Biochemist: The target is a gas vesicle protein from Streptomycetaceae: MESTTPYRVLVGTEDALAAGVAPIGAVRLLAQLPPGWRTVHRAPAAGLLELTGYAPSLAELRAEVTRALADPALRTWRLAEG

The starting antibody Fv is: VH: QVQLQESGPGLVKPSETLSLTCTVSGFFSSRLIIHWVRQAPGKGLEWLGVISASGTTYYNTPFTSRLTISVDTSKNQFSLKLSSVTAADTAVYYCARERGIVFDHWGQGTLVTVSS VL: EIVLTQSPDFQSVTPKEKVTITCRASQSVGSYLHWYQQKPDQSPKLLIKHASTLQSGIPSRFSGSGSGTDFTLTINSLEAEDAATYYCQQIYGDSVTFGQGTKLEIK

The two are predicted to dock like this:
């Protein structure tokens, strides 16, 4: 069944160079997520990306984002704790 | 091995909408990232925008009001529409795959001429 | 926007000579600077990725160097088939930009 509950995670980087590429970086990150998940994103500050995903659970959203961040192109980005 | 092939109308009248497709053959990954680039005859390369297979887009600033890039995963196709065209939009249009933050594969390109 | 300025715009070269093409970025792009070769009526072909890594299948006479803002493409012992236009590209900033191109011709 498709999820109707949005879950939210923060992804960040302290790399000033990576912070400057956040819009294209969002395309790269979202390309790694399951294609059936509806997603919305915004950049609330330099070096931050807020991702809202309609995943089955928060745990599954966090797991998929963690897997996506293993991509070498995203190596300076981290899923925020908590 | 992925292959990219652009197709489009060849000729478009001023003020009308230019429509192109980029057909992906071989493995169509849900992680695919496609850029559109154009080149006016005798000129350099100009980036238009990027899309993922999930449909997330980002457009080059001069084109944000006229450009739409989309994907139809059931057809393995990416599409580009550019509205309100003028002679300045005459160019060869390419799609290119990004992998590892580099364009490692380009289509052959398709010429679009804007002429009355 | 990050502007890439290539030098020279045009160069006529003798076979077997060394060719150096430079690309200067208006702000740092780290190592996200790539080089492409484009022959007439063909699509661009990737030569050097990430400033200095040779793409598979590209002859070893091609090399790249630099980081930050100043980059160089070198062709050691030019061959006739190397007559083409060369472009640098950055994909670091909030847009993708290309240098204006360097056309190489054979004397």
């Amino acid at each position: 069944m498709e999820s109707t509950t949005p879950y939210r995670v923060l992804v960040g980087t302290e790399d000033a160079l990576a912070a400057g590429v956040a819009p294209i970086g969002a395309v790269r990150l979202l390309a790694q997520l399951p294609p059936g998940w509806r997603t919305v994103h915004r950049a609330p500050a330099a070096g931050l990306l807020e991702l809202t995903g309609y995943a089955p659970s928060l745990a599954e959203l966090r797991a998929e984002v963690t897997r996506a961040l293993a991509d070498p192109a995203l190596r300076t980005w981290r899923l925020a704790e908590g | 091995q992925v292959q990219l092939q652009e197709s489009g109308p060849g000729l478009v009248k001023p003020s009308e909408t230019l429509s192109l497709t980029c057909t992906v053959s071989g493995f169509f990954s849900s992680r695919l990232i496609i850029h559109w680039v154009r080149q006016a005859p005798g000129k350099g390369l100009e980036w238009l925008g990027v899309i993922s297979a999930s449909g997330t887009t980002y457009y080059n600033t001069p084109f944000t009001s006229r450009l739409t890039i989309s994907v139809d995963t059931s057809k393995n196709q990416f599409s580009l529409k550019l509205s309100s065209v003028t002679a300045a939009d005459t160019a060869v249009y390419y799609c290119a795959r990004e992998r590892g933050i580099v364009f490692d594969h380009w289509g052959q390109g398709t010429l679009v001429t804007v002429s009355s | 926007e990050i502007v890439l300025t290539q030098s020279p715009d045009f160069q006529s070269v003798t076979p077997k000579e060394k060719v150096t093409i430079t690309c200067r970025a208006s702000q740092s792009v780290g190592s996200y600077l790539h080089w492409y070769q484009q022959k007439p009526d063909q699509s661009p072909k990737l030569l050097i990725k990430h400033a200095s890594t040779l793409q598979s299948g590209i002859p070893s006479r091609f090399s790249g160097s630099g980081s930050g803002t100043d980059f160089t493409l070198t062709i050691n012992s030019l061959e006739a088939e190397d007559a083409a236009t060369y472009y640098c590209q950055q994909i670091y900033g909030d847009s993708v930009t290309f240098g204006q191109g360097t056309k190489l011709e054979i004397k």

Structural biologist: All structures and binding effects here are inferred by computation, not measured.

Biochemist: Numbering each chain sequentially, how do heavy p.Val50Ile and p.Ser54Thr with light p.Gly93Phe look for binding?

Structural biologist: Poor; predicted binding deteriorates. Heavy Val50 rests against target Val27, heavy Ser54 grazes target Leu30, and light Gly93 skims target Val21 and Ile24. Larger side chains may crowd these spots, but the variant has no reliable pose.

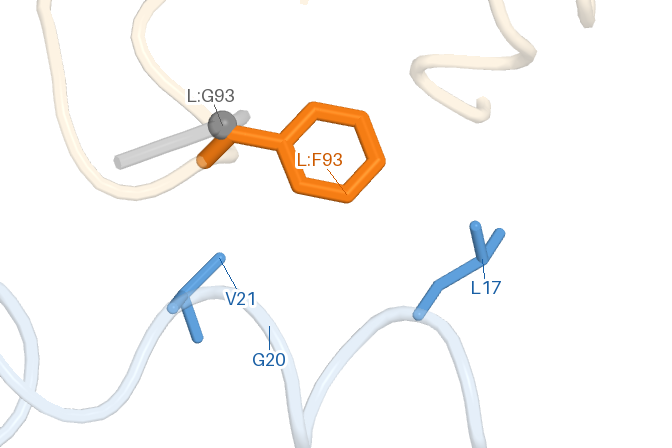
Light p.Gly93Phe, with the old residue gray, the new one orange, and target Leu17, Gly20 and Val21 blue. These views use one predicted model apiece and draw its polar contacts as dashes; the description keeps to bonds found in a majority of the models.

Biochemist: After heavy p.Ile33Asp and light p.Gly30Asn, does the antibody bind more or less avidly?

Structural biologist: Far less avidly, the prediction suggests, with no convincing placement. Light Gly30 has no stable contact, whereas heavy Ile33 lies against target Arg28 and Ala31. Aspartate might complement arginine, but probably sacrifices nonpolar packing.

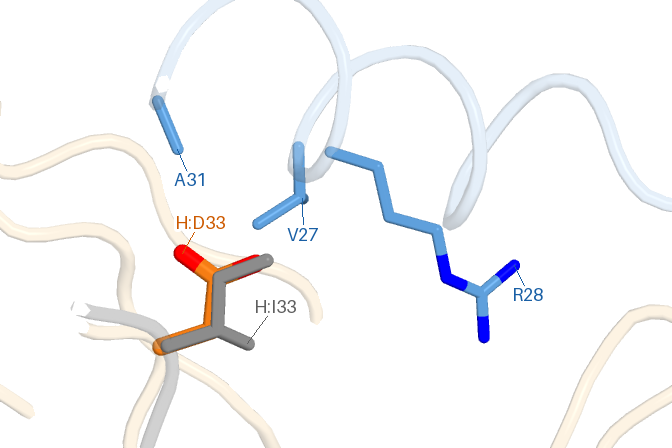
Heavy p.Ile33Asp, overlaid on the parent pose, with target Val27, Arg28 and Ala31.

Biochemist: Should heavy p.Ile33Asn with light p.Ser95Thr be considered a gain-of-binding variant?

Structural biologist: No, predicted binding falls sharply, and the pose is uncertain. Light Ser95 only brushes target Ile24, so I suspect heavy position 33 again: even an uncharged polar residue may suit that patch poorly.

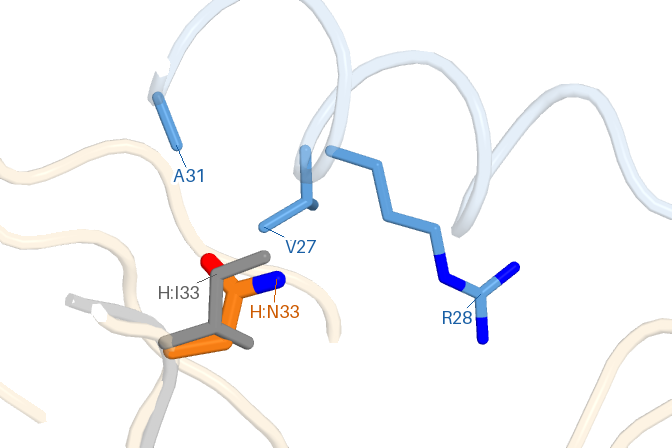
Heavy p.Ile33Asn, overlaid on the parent pose, with target Val27, Arg28 and Ala31.

Biochemist: By your best estimate, do heavy p.Ser30Met and p.Glu98Val with light p.Tyr92Ile strengthen, weaken or preserve binding?

Structural biologist: They weaken it greatly, by this estimate, leaving no dependable pose. Valine cannot keep heavy Glu98's salt bridge to target Arg28. Packing of heavy Ser30 on target Pro35 and light Tyr92 on target Leu17 may also suffer.

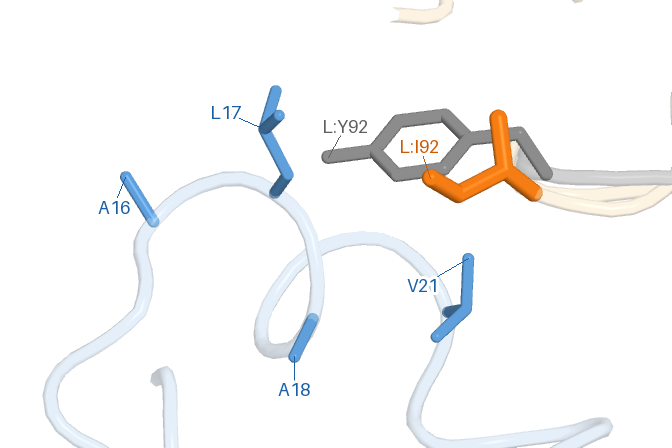
Light p.Tyr92Ile, overlaid on the parent pose, with target Leu17, Ala18 and Val21.

Biochemist: Is heavy p.Arg31Val with light p.Tyr32Gly an upgrade or a downgrade?

Structural biologist: A predicted downgrade, without a clear pose. Replacing heavy Arg31 removes possible repulsion from target Arg67, but may cost its packing against target Ala31. Glycine also removes light Tyr32's ring, which grazes target Arg75.

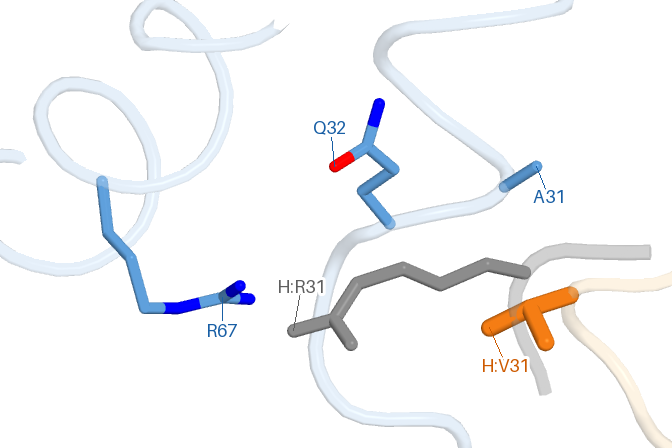
Heavy p.Arg31Val with target Ala31, Gln32 and Arg67.

Biochemist: How do heavy p.Ser30Met, p.Tyr58Met and p.Glu98Met look for binding?

Structural biologist: Very poor; modelled binding deteriorates steeply, and the new contacts are unknown. Heavy Tyr58's ring no longer covers target Pro23 and Ile24. The charge pairing with target Arg28 disappears again, though both steps removing it also mutate heavy Ser30.

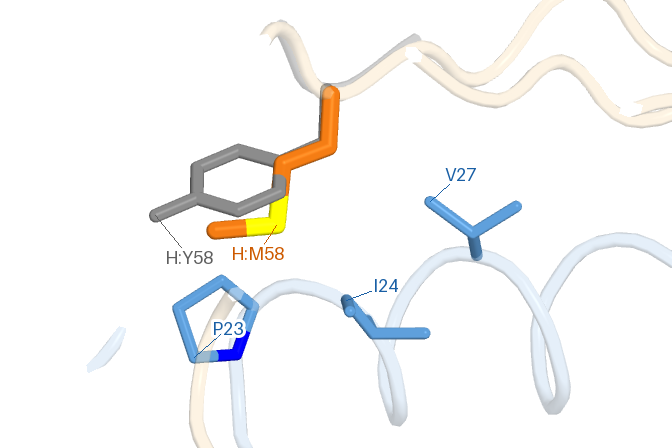
Heavy p.Tyr58Met, overlaid on the parent pose, with target Pro23, Ile24 and Val27.

Biochemist: After heavy p.Ile33Arg with light p.Tyr32Phe and p.Tyr92Arg, is binding more or less avid?

Structural biologist: Much less avid, as modelled, with no settled pose. Heavy Arg33 would put positive charge beside target Arg28, a plausible penalty. The light mutations, near target Arg75 and Leu17, cannot be judged separately.

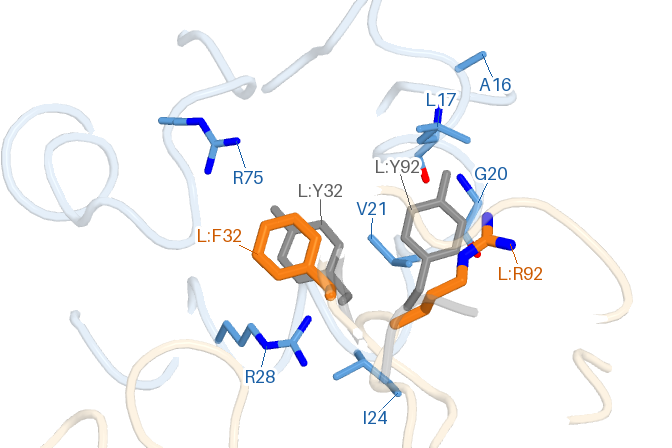
Light p.Tyr92Arg and p.Tyr32Phe, overlaid on the parent pose, with target Leu17, Arg28 and Arg75.

Biochemist: Is heavy p.Phe28Ser and p.Ile101His with light p.Asp94Asn a gain-of-binding combination?

Structural biologist: No, it loses predicted binding and cannot be placed confidently. Heavy Phe28 lacks a steady contact, and light Asp94 merely skims target Gly20 and Ile24. Heavy Ile101 meets target Ala73, whose methyl group may suit polar histidine less.

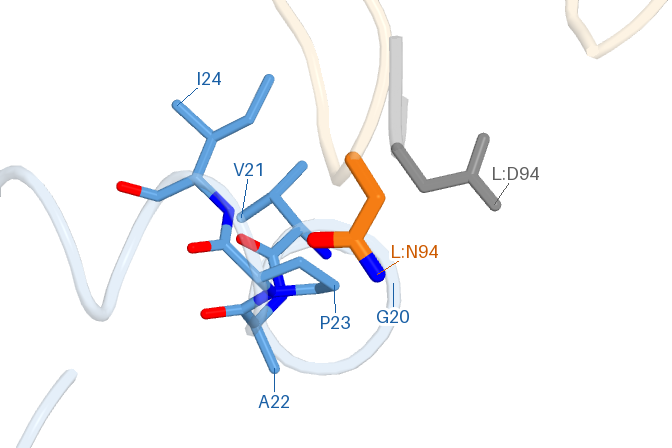
Light p.Asp94Asn, overlaid on the parent pose, with target Gly20, Pro23 and Ile24.

Biochemist: Would you estimate that heavy p.Ser54Gln with light p.Tyr92Arg and p.Asp94Asn strengthens, weakens or preserves binding?

Structural biologist: Strengthens, by this prediction, so this becomes the parent sequence. Where serine hardly reaches, heavy Gln54's longer amide side chain hydrogen-bonds to the backbone of target Leu30, Ala31 and Leu33 and lies against Pro35. Light Arg92 keeps the packing on target Leu17 and adds a salt bridge to target Asp15, despite target Arg75 nearby. Light Asn94 makes a backbone-to-backbone hydrogen bond with target Leu17.

No single mutation can take the credit. Both light mutations also appear in earlier losing steps, so their company seems to matter.

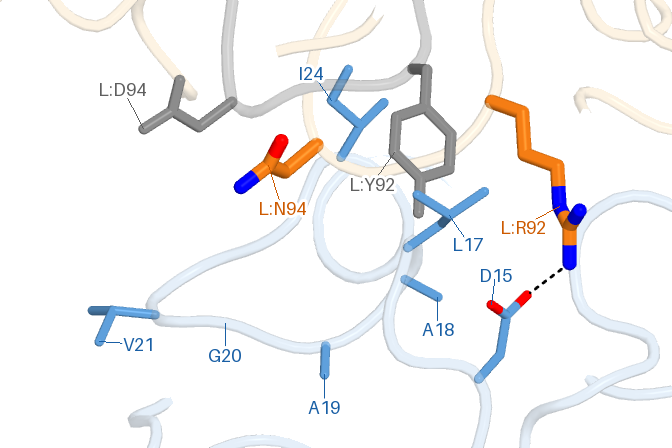
Light p.Asp94Asn and p.Tyr92Arg with target Asp15, Leu17 and Ile24.

Biochemist: Is heavy p.Arg31Tyr with light p.Tyr32Phe an upgrade or a downgrade?

Structural biologist: A large predicted downgrade. Light Phe32 loses tyrosine's hydrogen bond to the target Pro72 backbone and leans on target Arg75 instead. Yet heavy Tyr31 packs against target Ala31 and Gln32, which arginine only brushes, so the contacts explain the loss poorly.

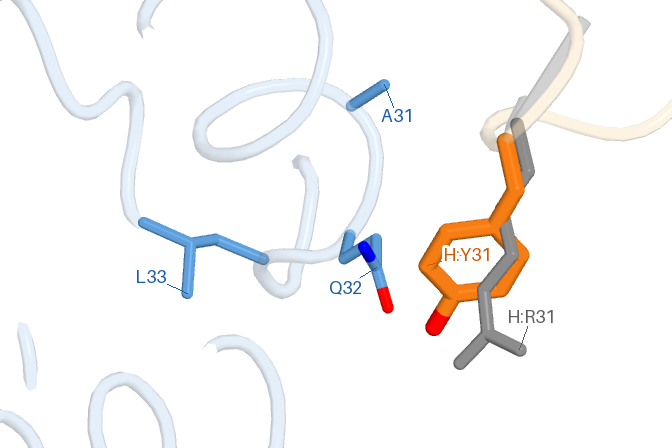
Heavy p.Arg31Tyr with target Ala31, Gln32 and Leu33.

Biochemist: How do heavy p.Ile33Tyr, p.Gln54Phe and p.Ile101Trp look for binding?

Structural biologist: Very poor; computed binding drops sharply, with no trustworthy pose. Phenylalanine cannot make glutamine's side-chain hydrogen bonds, and large rings may not fit where the isoleucines meet target Arg28, Ala31 and Ala73.

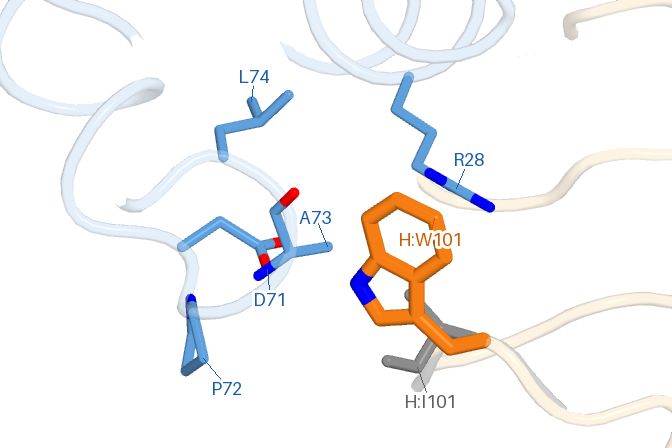
Heavy p.Ile101Trp, overlaid on the parent pose, with target Arg28, Pro72 and Ala73.

Biochemist: After heavy p.Gln54Ser with light p.Arg92Tyr and p.Asn94Ser, is binding more or less avid?

Structural biologist: Far less avid, by prediction. Heavy Ser54 loses the hydrogen bonds to the target backbone, light Tyr92 loses the bridge to target Asp15, and light Ser94 only grazes target Leu17 and Ile24. Contacts gained elsewhere apparently cannot compensate.

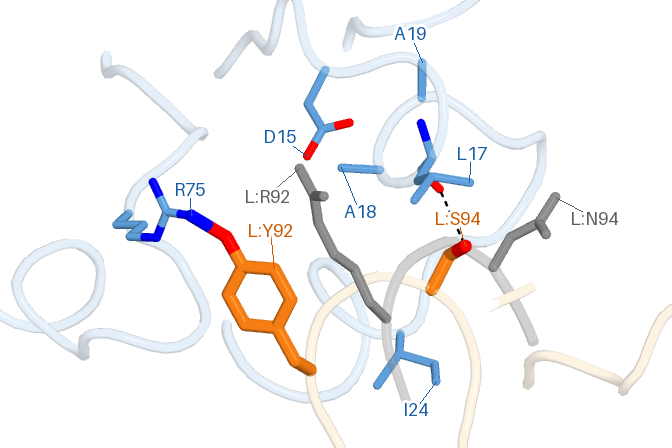
Light p.Asn94Ser and p.Arg92Tyr with target Asp15, Leu17, Ile24 and Arg75.

Biochemist: Should heavy p.Ser30Thr with light p.Arg92Tyr count as a gain-of-binding variant?

Structural biologist: No, a large loss is predicted. Heavy Thr30 stays as peripheral as serine. Light Tyr92 hydrogen-bonds to the backbone of target Ala16, Leu17 and Ala18, but the salt bridge goes, as do hydrogen bonds from light Tyr32 and Asn94. I infer that arginine both supplies charge and helps position its neighbours.

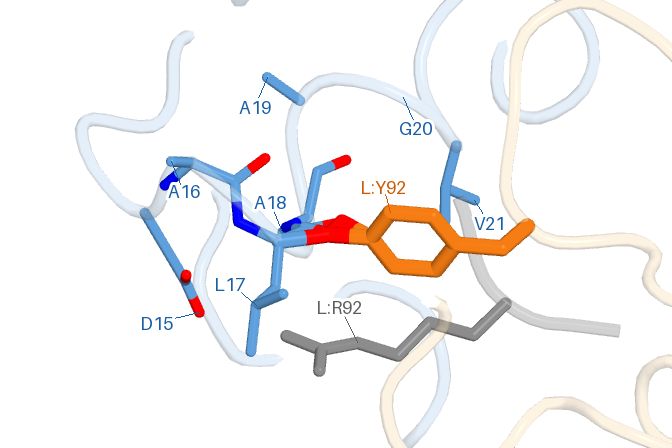
Light p.Arg92Tyr with target Asp15, Ala16, Leu17 and Ala18.

Biochemist: What is your estimate for heavy p.Thr56Ser and p.Ile101Trp with light p.Gly93Met: stronger, weaker or preserved binding?

Structural biologist: Much weaker, as computed, and the pose is unresolved. Heavy Thr56 loses a methyl group beside target Val27. Tryptophan may crowd target Ala73, and methionine may not fit where light Gly93 skims target Leu17, Ala18 and Ile24.

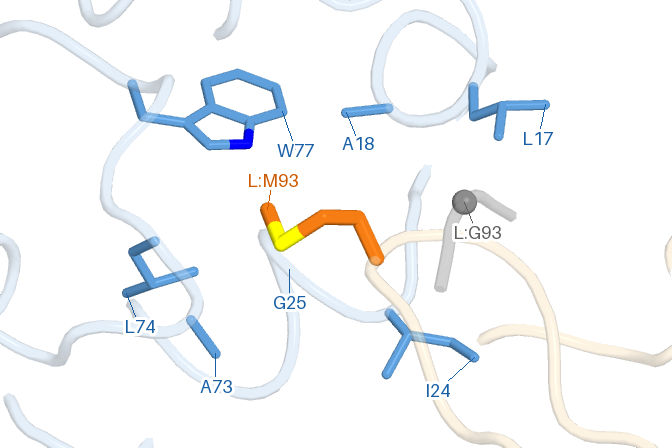
Light p.Gly93Met with target Leu17, Ala18 and Ile24.

Biochemist: Is heavy p.Ser52Phe with light p.Arg92Trp an upgrade or a downgrade?

Structural biologist: A steep predicted downgrade, with no credible pose. Tryptophan cannot form the salt bridge to target Asp15, and phenylalanine may be too bulky where heavy Ser52 brushes target Val27 and Ala31.

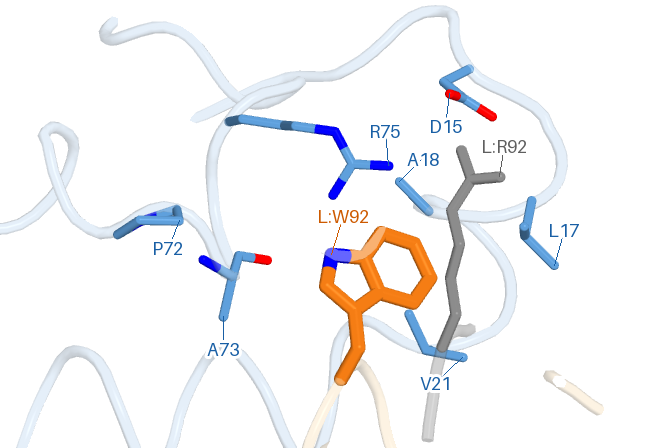
Light p.Arg92Trp with target Asp15, Leu17 and Arg75.

Biochemist: How does heavy p.Thr56Trp with light p.Asn94Ile look for binding?

Structural biologist: Very poor; expected binding deteriorates greatly, and placement is uncertain. Tryptophan may overfill the space beside target Val27, while branched isoleucine may distort the light-chain backbone that hydrogen-bonds to target Leu17.

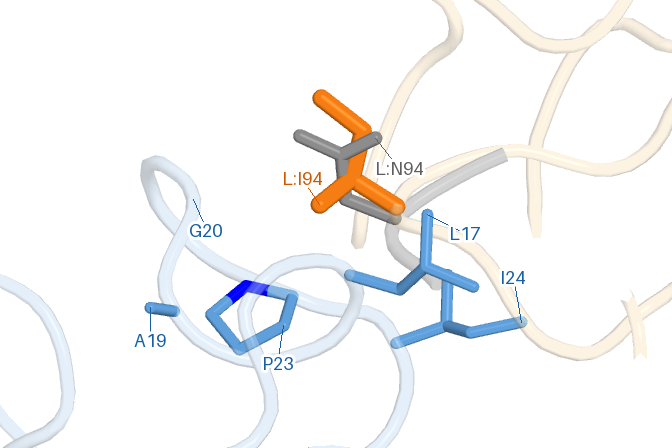
Light p.Asn94Ile with target Leu17, Pro23 and Ile24.

Biochemist: After heavy p.Tyr58His and light p.Gly30Arg, does the antibody bind more or less avidly?

Structural biologist: More avidly, the prediction suggests, and both join the parent sequence. Heavy His58 keeps tyrosine's packing on target Ile24, and trades packing on target Ala22 and Pro23 for a hydrogen bond to the Ala22 backbone. That may drive the gain, though it is not isolated. Light Arg30's contacts offer no explanation: it sits near the like-charged target Arg75. Meanwhile, light Arg92 is no longer near that charge, and light Tyr32 loses its bond to target Pro72.

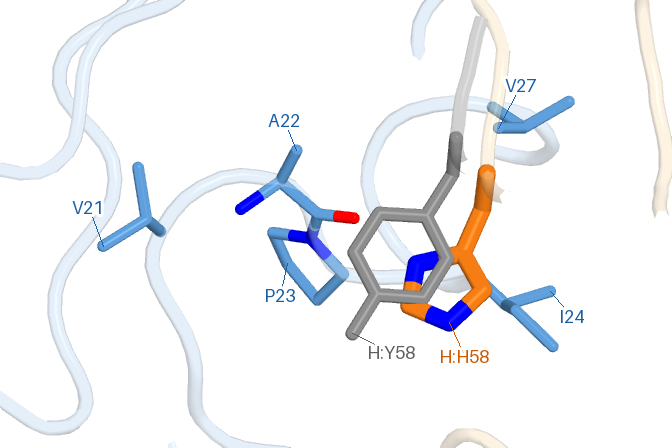
Heavy p.Tyr58His with target Ala22, Pro23 and Ile24.

Biochemist: Is heavy p.Arg99Lys and p.Val102Tyr with light p.Asn94Ser a gain-of-binding combination?

Structural biologist: No, modelled binding falls a long way. Neither heavy position steadily touches the target, before or after. In the parent sequence, light Asn94 now hydrogen-bonds to the backbone of target Leu17, Ala18, Ala19 and Ile24, whereas the shorter serine just grazes Ile24. That is the likeliest cause, although the heavy mutations could act indirectly.

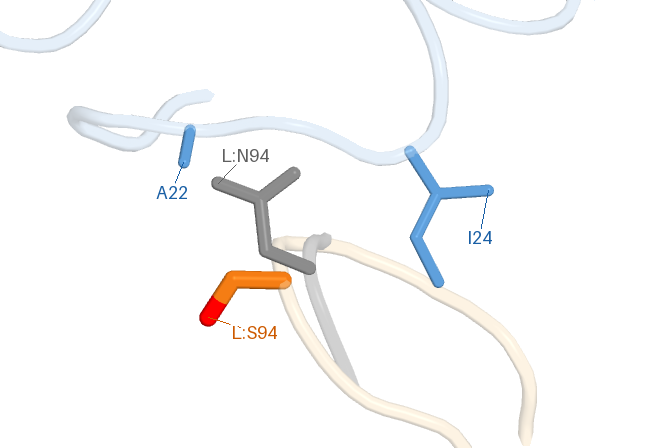
Light p.Asn94Ser, with the parent overlaid on the variant's pose, beside target Ala22 and Ile24.

Biochemist: Which design is best overall?

Structural biologist: The one carrying heavy p.Ser54Gln and p.Tyr58His with light p.Gly30Arg, p.Tyr92Arg and p.Asp94Asn. It is predicted to bind far better than the start, with moderate confidence in its interface: VH: QVQLQESGPGLVKPSETLSLTCTVSGFFSSRLIIHWVRQAPGKGLEWLGVISAQGTTHYNTPFTSRLTISVDTSKNQFSLKLSSVTAADTAVYYCARERGIVFDHWGQGTLVTVSS VL: EIVLTQSPDFQSVTPKEKVTITCRASQSVRSYLHWYQQKPDQSPKLLIKHASTLQSGIPSRFSGSGSGTDFTLTINSLEAEDAATYYCQQIRGNSVTFGQGTKLEIK

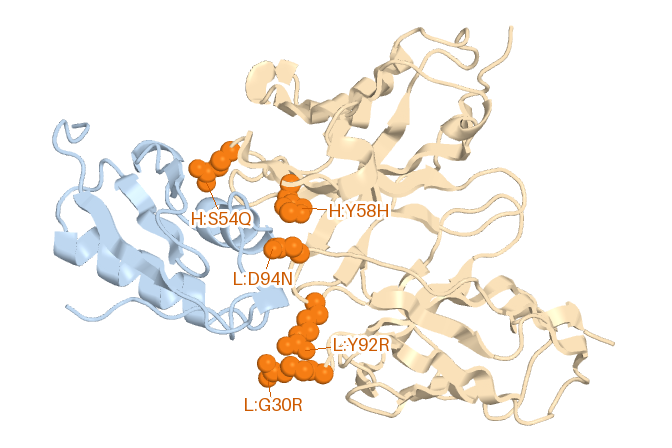
The final complex, with the target pale blue, the antibody pale orange and side chains differing from the start as orange spheres.

Biochemist: What does this target want from a binder?

Structural biologist: The predictions favor polar side chains that reach its exposed backbone: heavy Gln54, heavy His58 and light Asn94. They favor complementary charges, with light Arg92 facing target Asp15 and heavy Glu98 facing target Arg28. Packing comes from heavy Ile33, Trp47, Val50 and Thr56 along the target helix spanning Ile24 to Ala31, and from heavy Ile101 on target Ala73.

Because every step combines mutations, individual preferences remain inferences. Still, the predictions argue against polar or charged residues at heavy 33, removing either salt bridge, shortening the amides to serine, and bulky replacements at heavy 52, 56 and 101 or light 93.